# An antibody Fv against a Paraburkholderia transcriptional regulator

The binder covers a face of this Paraburkholderia transcriptional regulator made of strands rich in aromatic side chains, bordered by loops.

Target sequence: MGVLGAGVGASLAPSAAHAASLDVREIQTQSRHTFRYTCAAGKTFKVTYINGTNGQSFALVPVEGRNLLFVGVIAASGVKYVADRYTWWTKGPGADLYDAMNEDSPKPIVSGCATIMR

Starting Fv: VH: EVQLVESGGGVVQPGRSLRLSCAASGFTFSDYGMHWVRQAPGKGPEWVAVISFDGSQKHSADSVKGRFTISRDNSFNTLYLQMNSLGPEDTAVYYCARDYWGGPPHIGFQNFAFWGQGTLVTVSS VL: QSVLTQPPSVSGAPGQRVTISCTGSSSYFEAGSDFHWYQQLPGRAPKLLIFDNNKRPSGVPDRFSGSKSGTSASLAITGLQTEDEAYYYCQSFSVRLKANVFGGGTKVTVL

Modelled complex:
């Protein structure tokens, strides 16, 4: 680390510089599935869906270059996943991303997303 | 080419149990959420229960909650309904049904794209 | 009982247009609710005809169409044909009931 990592004292000189993962031991993973979405204007990204053994569901959705953990909530149509001001709303192969604080709300901020089976 | 074949129906006395099976073929069973829907003679369909594609989430109608249990065995492409404490109000043709889309499904499989032929359950006193 | 209300029957001559209403109680459904439609021929299982209010599965003729307004939905059949004589059911998910709910059904008779 000394030669290329001159920015900070790399007293931790481990081979991989990773922050510790979030560890929520009370929730065991039952399943994990990743889908690729292609959206309007050719935007593309992956969403990872996680089901816990306790019946909760989660989605890892990239928002502005960061993966945010969304929590699944019951909805009148489709499946909604929420994280703070954002909603990832899926219906079958389609989905949209919403931001409740966006000036153009309730229009989605990422629209026309679609995936194929798996 | 999607085929769903229900079995296990019959005539039973009130208070007894039955287990229904649904054999699936013509699609990748483990990619789809599955439902049971029943239809009493002369009436419209009534949704009974749903199970997610991986079995991690289950929901049942209030009318059967605590008495019926939906389950699946993805290695044998089979859906099950264990029905306990049967009463006359449970008399119906029981259909298994596949959701239209099998994508990221946890709860909220909300339409029934494919149906089997049904199996008749008669609870007679 | 009448969480989704449909007329018991409608009729039309060949070539005519018929519509079937499906009225959802505002106590159990909301503006974001989606409605689906099924055709059931005598002695047969129901078949998905319209999903997500207005979308047709592959193989369903374009003379079948759906729409919604608020918590109510409508199925239209144009160019009515004798093989369209069947029962038609609407269905939606109710968050309050945590359940999928079907209407009581509408028999379409072709005169």
């Amino acid at each position: 680390m000394g030669v290329l990592g001159a920015g900070v004292g790399a007293s931790l000189a481990p081979s991989a510089a990773h922050a510790a993962s979030l560890d929520v031991r009370e929730i065991q993973t039952q399943s994990r599935h990743t889908f690729r979405y292609t959206c309007a204007a050719g935007k593309t990204f992956k969403v990872t869906y996680i089901n816990g053994t306790n019946g909760q569901s989660f989605a890892l959705v990239p928002v502005e270059g960061r993966n945010l953990l969304f929590v699944g909530v019951i909805a009148a149509s489709g499946v909604k996943y929420v994280a703070d001001r954002y909603t990832w709303w899926t219906k079958g192969p389609g989905a949209d991303l919403y931001d409740a604080m966006n000036e153009d709300s309730p229009k989605p901020i990422v629209s026309g997303c679609a995936t194929i089976m798996r | 080419e999607v085929q769903l074949v229900e079995s296990g129906g019959g005539v039973v006395q009130p208070g007894r149990s039955l287990r229904l099976s649904c054999a699936a073929s013509g699609f990748t069973f483990s990619d789809y959420g599955m439902h049971w829907v029943r239809q009493a003679p002369g009436k419209g369909p009534e949704w009974v229960a749903v199970i997610s594609f991986d079995g991690s989430q289950k929901h049942s109608a209030d009318s059967v909650k605590g008495r019926f249990t939906i389950s699946r065995d993805n290695s044998f492409n089979t859906l099950y309904l264990q029905m306990n404490s049967l009463g006359p109000e449970d008399t119906a043709v029981y259909y298994c049904a596949r959701d239209y889309w099998g994508g990221p499904p946890h709860i909220g499989f909300q339409n029934f794209a494919f149906w089997g032929q049904g199996t008749l359950v008669t609870v007679s006193s | 009982q009448s969480v989704l209300t449909q007329p018991p029957s409608v009729s039309g001559a060949p070539g005519q247009r018929v519509t079937i209403s499906c009225t959802g109680s505002s106590s159990y459904f909301e503006a974001g609710s989606d409605f689906h439609w099924y055709q059931q021929l005598p002695g047969r299982a129901p078949k998905l005809l319209i999903f997500d209010n207005n979308k047709r599965p592959s193989g369903v003729p374009d003379r079948f169409s759906g729409s919604k307004s608020g918590t109510s939905a409508s199925l239209a059949i144009t160019g009515l044909q004798t093989e369209d004589e069947a029962y038609y059911y609407c269905q939606s998910f109710s968050v309050r009931l945590k359940a999928n709910v079907f209407g009581g059904g509408t028999k379409v008779t072709v005169l």

Structures and binding outcomes here are computed, not measured. Numbering is sequential along each chain, not by an antibody scheme. Binder residues are marked heavy-chain or light-chain, and each variant is compared with the parent sequence, the best design up to that point.

## The target's M117 and the loop from I74 to G78

Heavy-chain G102S and light-chain S33D replace residues that graze target M117 and A76, respectively. With these swaps, the binder is predicted to bind far less avidly. No reliable pose emerges, so the contacts cannot explain the loss.

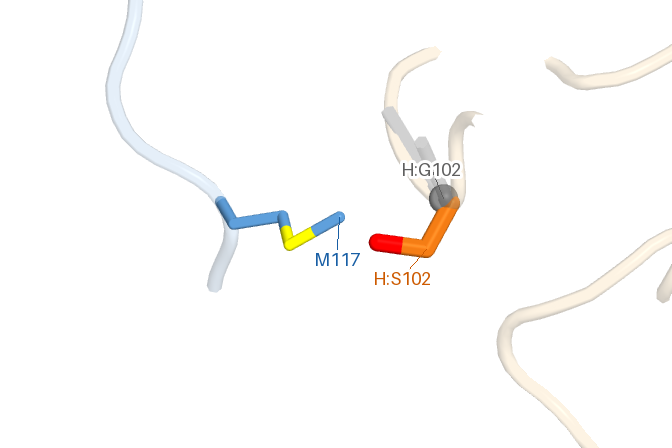
Heavy-chain G102S by target M117, with the old side chain gray, the new one orange and target residues blue. Each close-up shows one of several predicted models, with close polar atoms joined by dashes; only those that persist from model to model count as bonds in the text.

Light-chain G32L comes with light-chain D34N. The glycine skims target A76 and S77, while the aspartate hydrogen-bonds to S77 and forms a salt bridge with target K91. According to the prediction, this variant binds far worse than the parent sequence. Its placement is uncertain. Asparagine lacks the charge for a salt bridge, a plausible cost, though leucine may contribute.

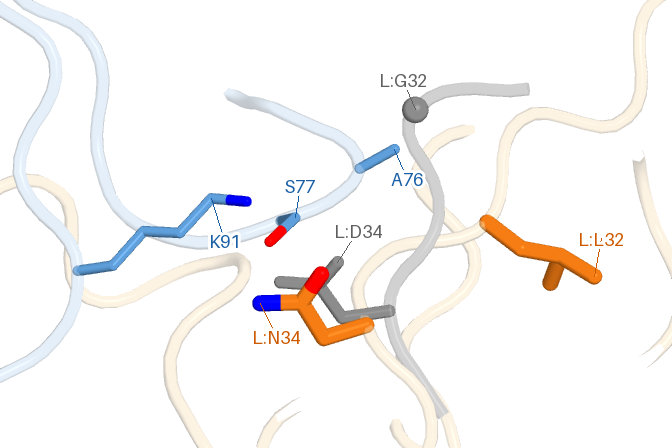
Light-chain D34N and G32L, laid onto the parent's pose, with target A76, S77 and K91.

Light-chain G32T changes the same glycine, and light-chain F93M replaces a ring resting on target I74, A75 and A76. If both go ahead, the parent sequence is expected to be roughly matched, and it stays. Threonine reaches target W89 and methionine keeps I74 and A76, so another hydrophobic side chain may serve on this loop.

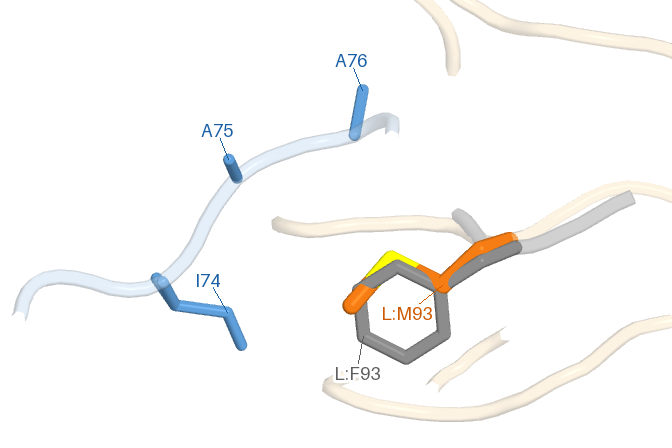
Light-chain F93M with target I74, A75 and A76.

Heavy-chain G102S returns with light-chain G32Q, both replacing glycines that hardly meet the target. With this pair, the binder is predicted to bind more avidly, and it becomes the parent sequence. Glutamine hydrogen-bonds to target K80 and lies against W89, while serine makes no steady contact. Neither swap can be credited alone, but serine's presence here casts suspicion on light-chain S33D for the earlier loss.

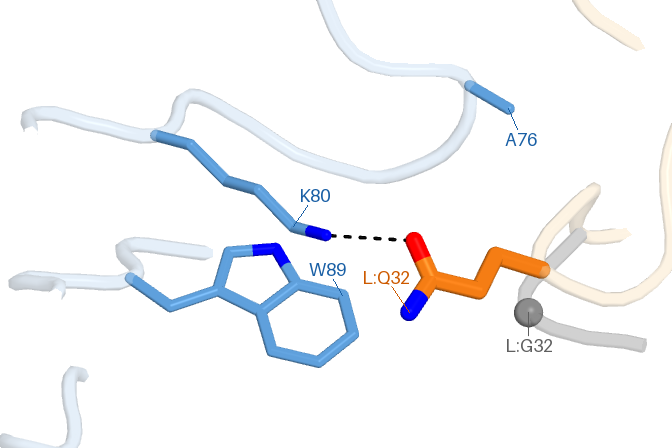
Light-chain G32Q with target A76, K80 and W89.

## The aromatic strands and the turn at P93

Heavy-chain F53R replaces a ring lying on target H33, F35 and M117, and light-chain F93G removes one on target I74 and A76. The prediction has this variant binding worse than the parent sequence. Arginine retains only F35, and glycine just brushes A76. Lost hydrophobic packing at either site could account for this, despite new contacts elsewhere.

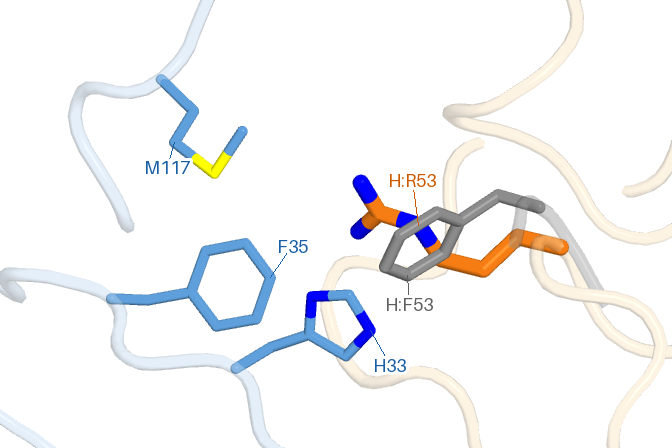
Heavy-chain F53R with target H33, F35 and M117.

Heavy-chain P104I changes a proline against target Y49 and T90, and light-chain D34T changes the partner of target S77 and K91. If these go ahead, the parent sequence is predicted to remain the better binder. Isoleucine meets target Y49, V79 and Y81, but threonine loses both the hydrogen bond and the salt bridge. Those polar losses may outweigh the new packing, though proline's rigidity could also matter.

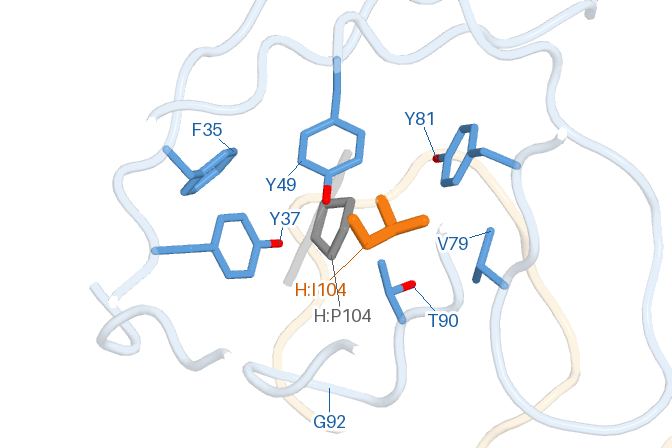
Heavy-chain P104I among target residues including Y49, V79, Y81 and T90.

Heavy-chain W101Y alone replaces a tryptophan covering target G92, P93 and M117. With tyrosine, the binder is expected to hold the target more tightly, and the swap is carried forward. The new ring keeps G92 and P93 and trades M117 for K91, which gains a salt bridge with light-chain D52. The smaller aromatic probably fits this turn better and may help position the lysine.

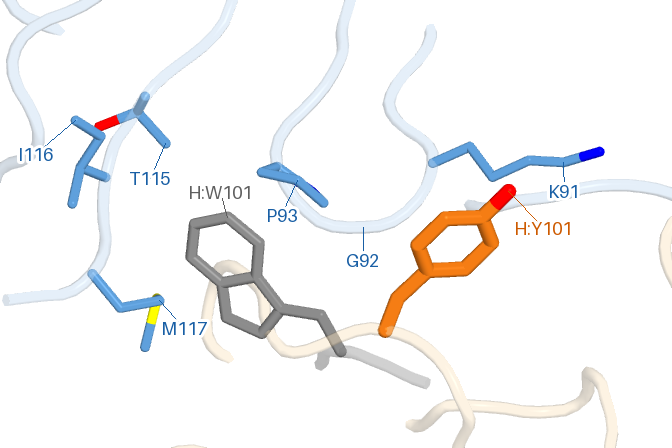
Heavy-chain W101Y with target K91, G92, P93 and the stretch from T115 to M117.

## The rim at K80 and W89

Light-chain Q32D changes the glutamine that hydrogen-bonds to target K80 and rests on W89. According to the prediction, the variant binds worse than the parent sequence. Aspartate keeps W89 and forms a salt bridge with K80, but the bridge from light-chain D52 to target K91 disappears. The new ion pair may be a poor trade for the old one.

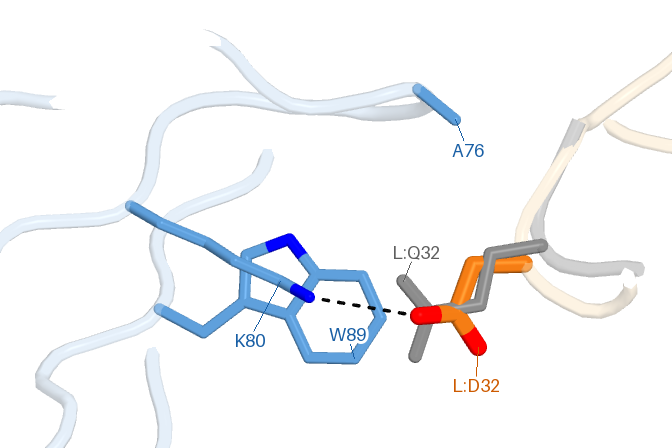
Light-chain Q32D with target A76, K80 and W89.

Light-chain Q32G removes that glutamine's reach to target K80 and W89, restoring the starting residue. If it goes ahead, the computed binding roughly matches that of the parent sequence, which keeps glutamine. Glycine only skims target A76 and S77. The glutamine's contacts therefore seem dispensable in this background, and heavy-chain S102 may have contributed to the earlier gain.

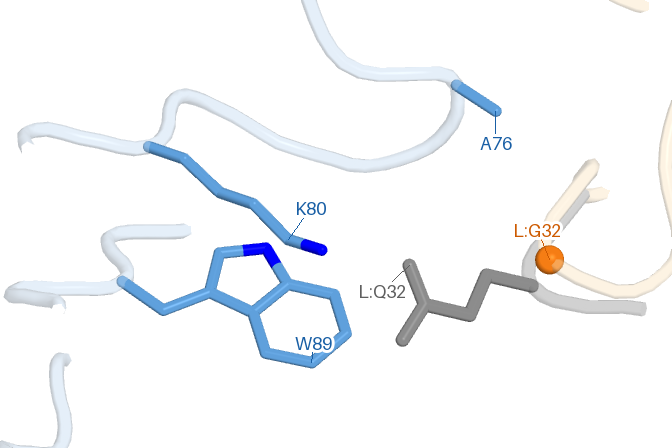
Light-chain Q32G near target A76, K80 and W89.

Light-chain Q32Y puts a ring in place of the same partner of target K80 and W89. With it, the binder is predicted to bind less avidly. Tyrosine keeps W89 and loses the K80 hydrogen bond. Glycine lacks that bond too without penalty, so bulk is a likelier cause, although the contacts do not establish it.

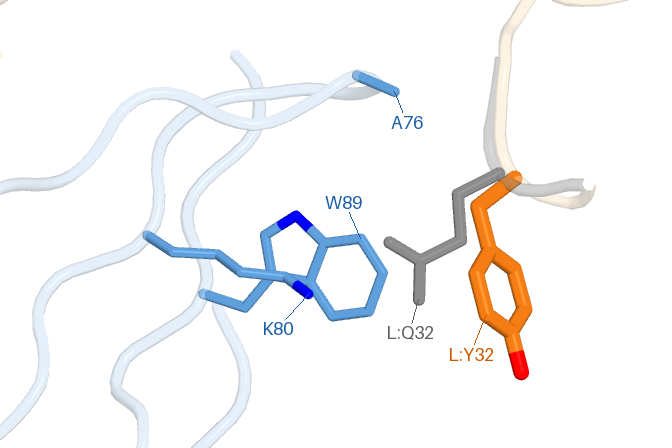
Light-chain Q32Y beside target A76, K80 and W89.

## The patch around Y49 and the site at K91

Heavy-chain P104E and P105V replace two prolines on target F35 and Y49. The second also touches target H33, and its backbone hydrogen-bonds to target N51. The prediction puts this variant below the parent sequence. Glutamate keeps only F35, valine loses H33 and shifts the backbone bond to target Y81, and contacts rearrange around heavy-chain D54. A charge on this aromatic patch, a looser loop, or both may be responsible.

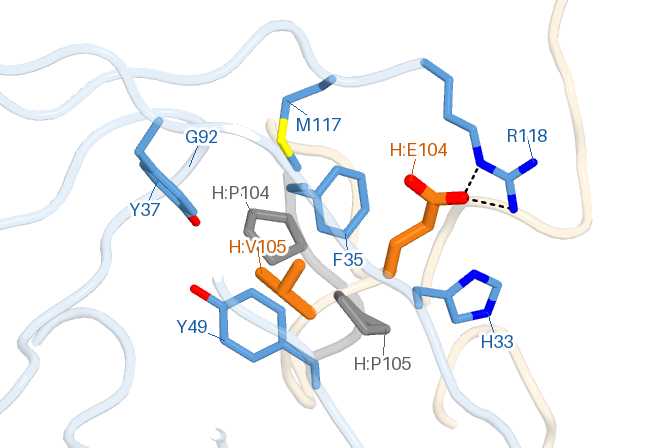
Heavy-chain P105V and P104E among target residues including H33, F35, Y37 and Y49.

Heavy-chain D54L removes hydrogen bonds to target S31 and H33, and light-chain D34Y replaces the acid paired with target S77 and K91. If both go ahead, the parent sequence is expected to be much the better binder. The variant has no dependable pose. Each swap puts a larger, uncharged side chain into a polar site, and their effects cannot be separated.

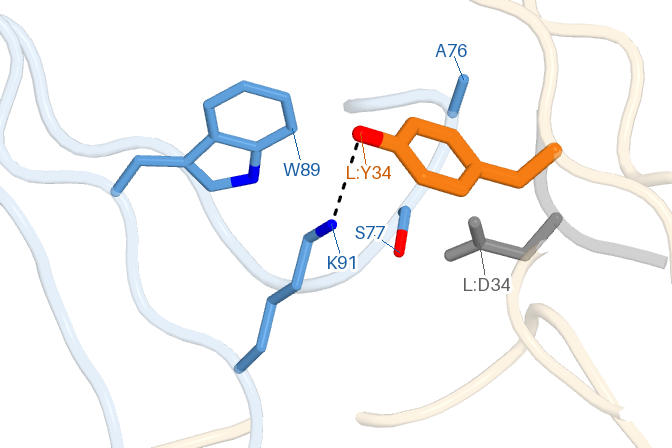
Light-chain D34Y with target A76, S77, W89 and K91.

Light-chain D34K alone reverses the charge that engages target S77 and K91. With lysine, the binder is expected to bind far less avidly. The new side chain touches S77 but makes neither polar bond, and light-chain Q32 leaves target W89. Losing the salt bridge and putting a like charge near K91 probably both hurt.

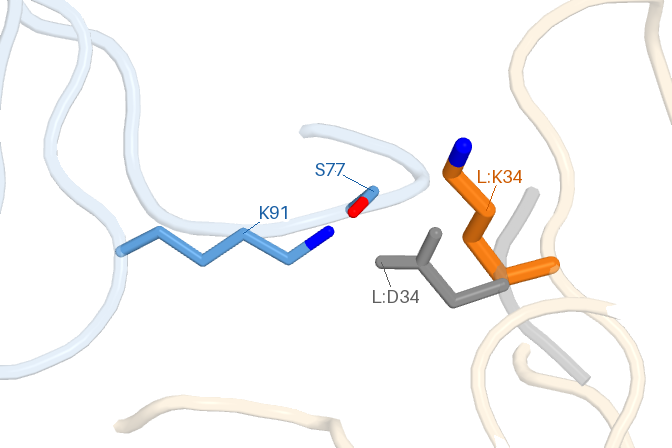
Light-chain D34K with target S77 and K91.

Heavy-chain Y101G removes the ring on target K91, G92 and P93, while light-chain D34A removes the acid serving S77 and K91. According to the prediction, this variant binds far worse than the parent sequence. Both small residues scarcely reach the target, and heavy-chain S102 settles on target M117. Taking two partners from K91 at once is a likely cause.

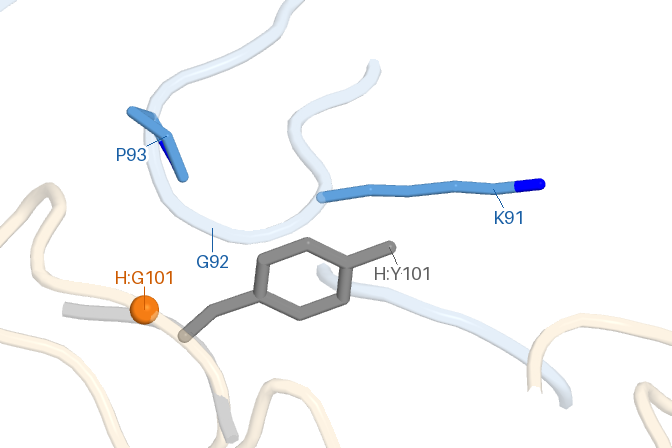
Heavy-chain Y101G with target K91, G92 and P93.

## What the predictions favor

The best design carries heavy-chain W101Y and G102S and light-chain G32Q. It has a confidently modelled interface and is predicted to bind far better than the starting Fv.

Final Fv: VH: EVQLVESGGGVVQPGRSLRLSCAASGFTFSDYGMHWVRQAPGKGPEWVAVISFDGSQKHSADSVKGRFTISRDNSFNTLYLQMNSLGPEDTAVYYCARDYYSGPPHIGFQNFAFWGQGTLVTVSS VL: QSVLTQPPSVSGAPGQRVTISCTGSSSYFEAQSDFHWYQQLPGRAPKLLIFDNNKRPSGVPDRFSGSKSGTSASLAITGLQTEDEAYYYCQSFSVRLKANVFGGGTKVTVL

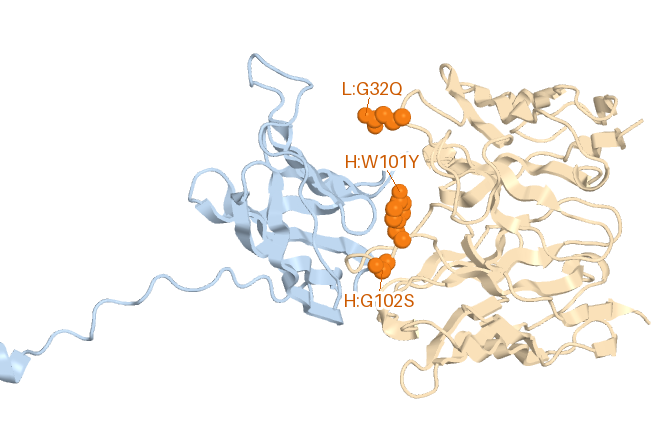
The final complex, with the target pale blue, the binder pale orange and side chains that differ from the start as orange spheres.

The predictions favor surrounding target K91 with acids at light-chain 34 and 52 and an aromatic at heavy-chain 101, where tyrosine beats tryptophan. Every variant lacking light-chain D34 falls behind, although only the lysine swap tests it alone.

On evidence from paired swaps, the target's aromatic strands appear to suit heavy-chain F53, P104 and P105, with heavy-chain D54 supplying hydrogen bonds to target S31 and H33. The target's I74 to A76 stretch seems to want a hydrophobic side chain at light-chain 93. Light-chain 32 accepts glutamine or glycine.

The predictions argue against aspartate or tyrosine at light-chain 32 and, more tentatively, against charges on the aromatic patch and aspartate at light-chain 33. Most clearly, they disfavor a positive charge at light-chain 34, facing target K91.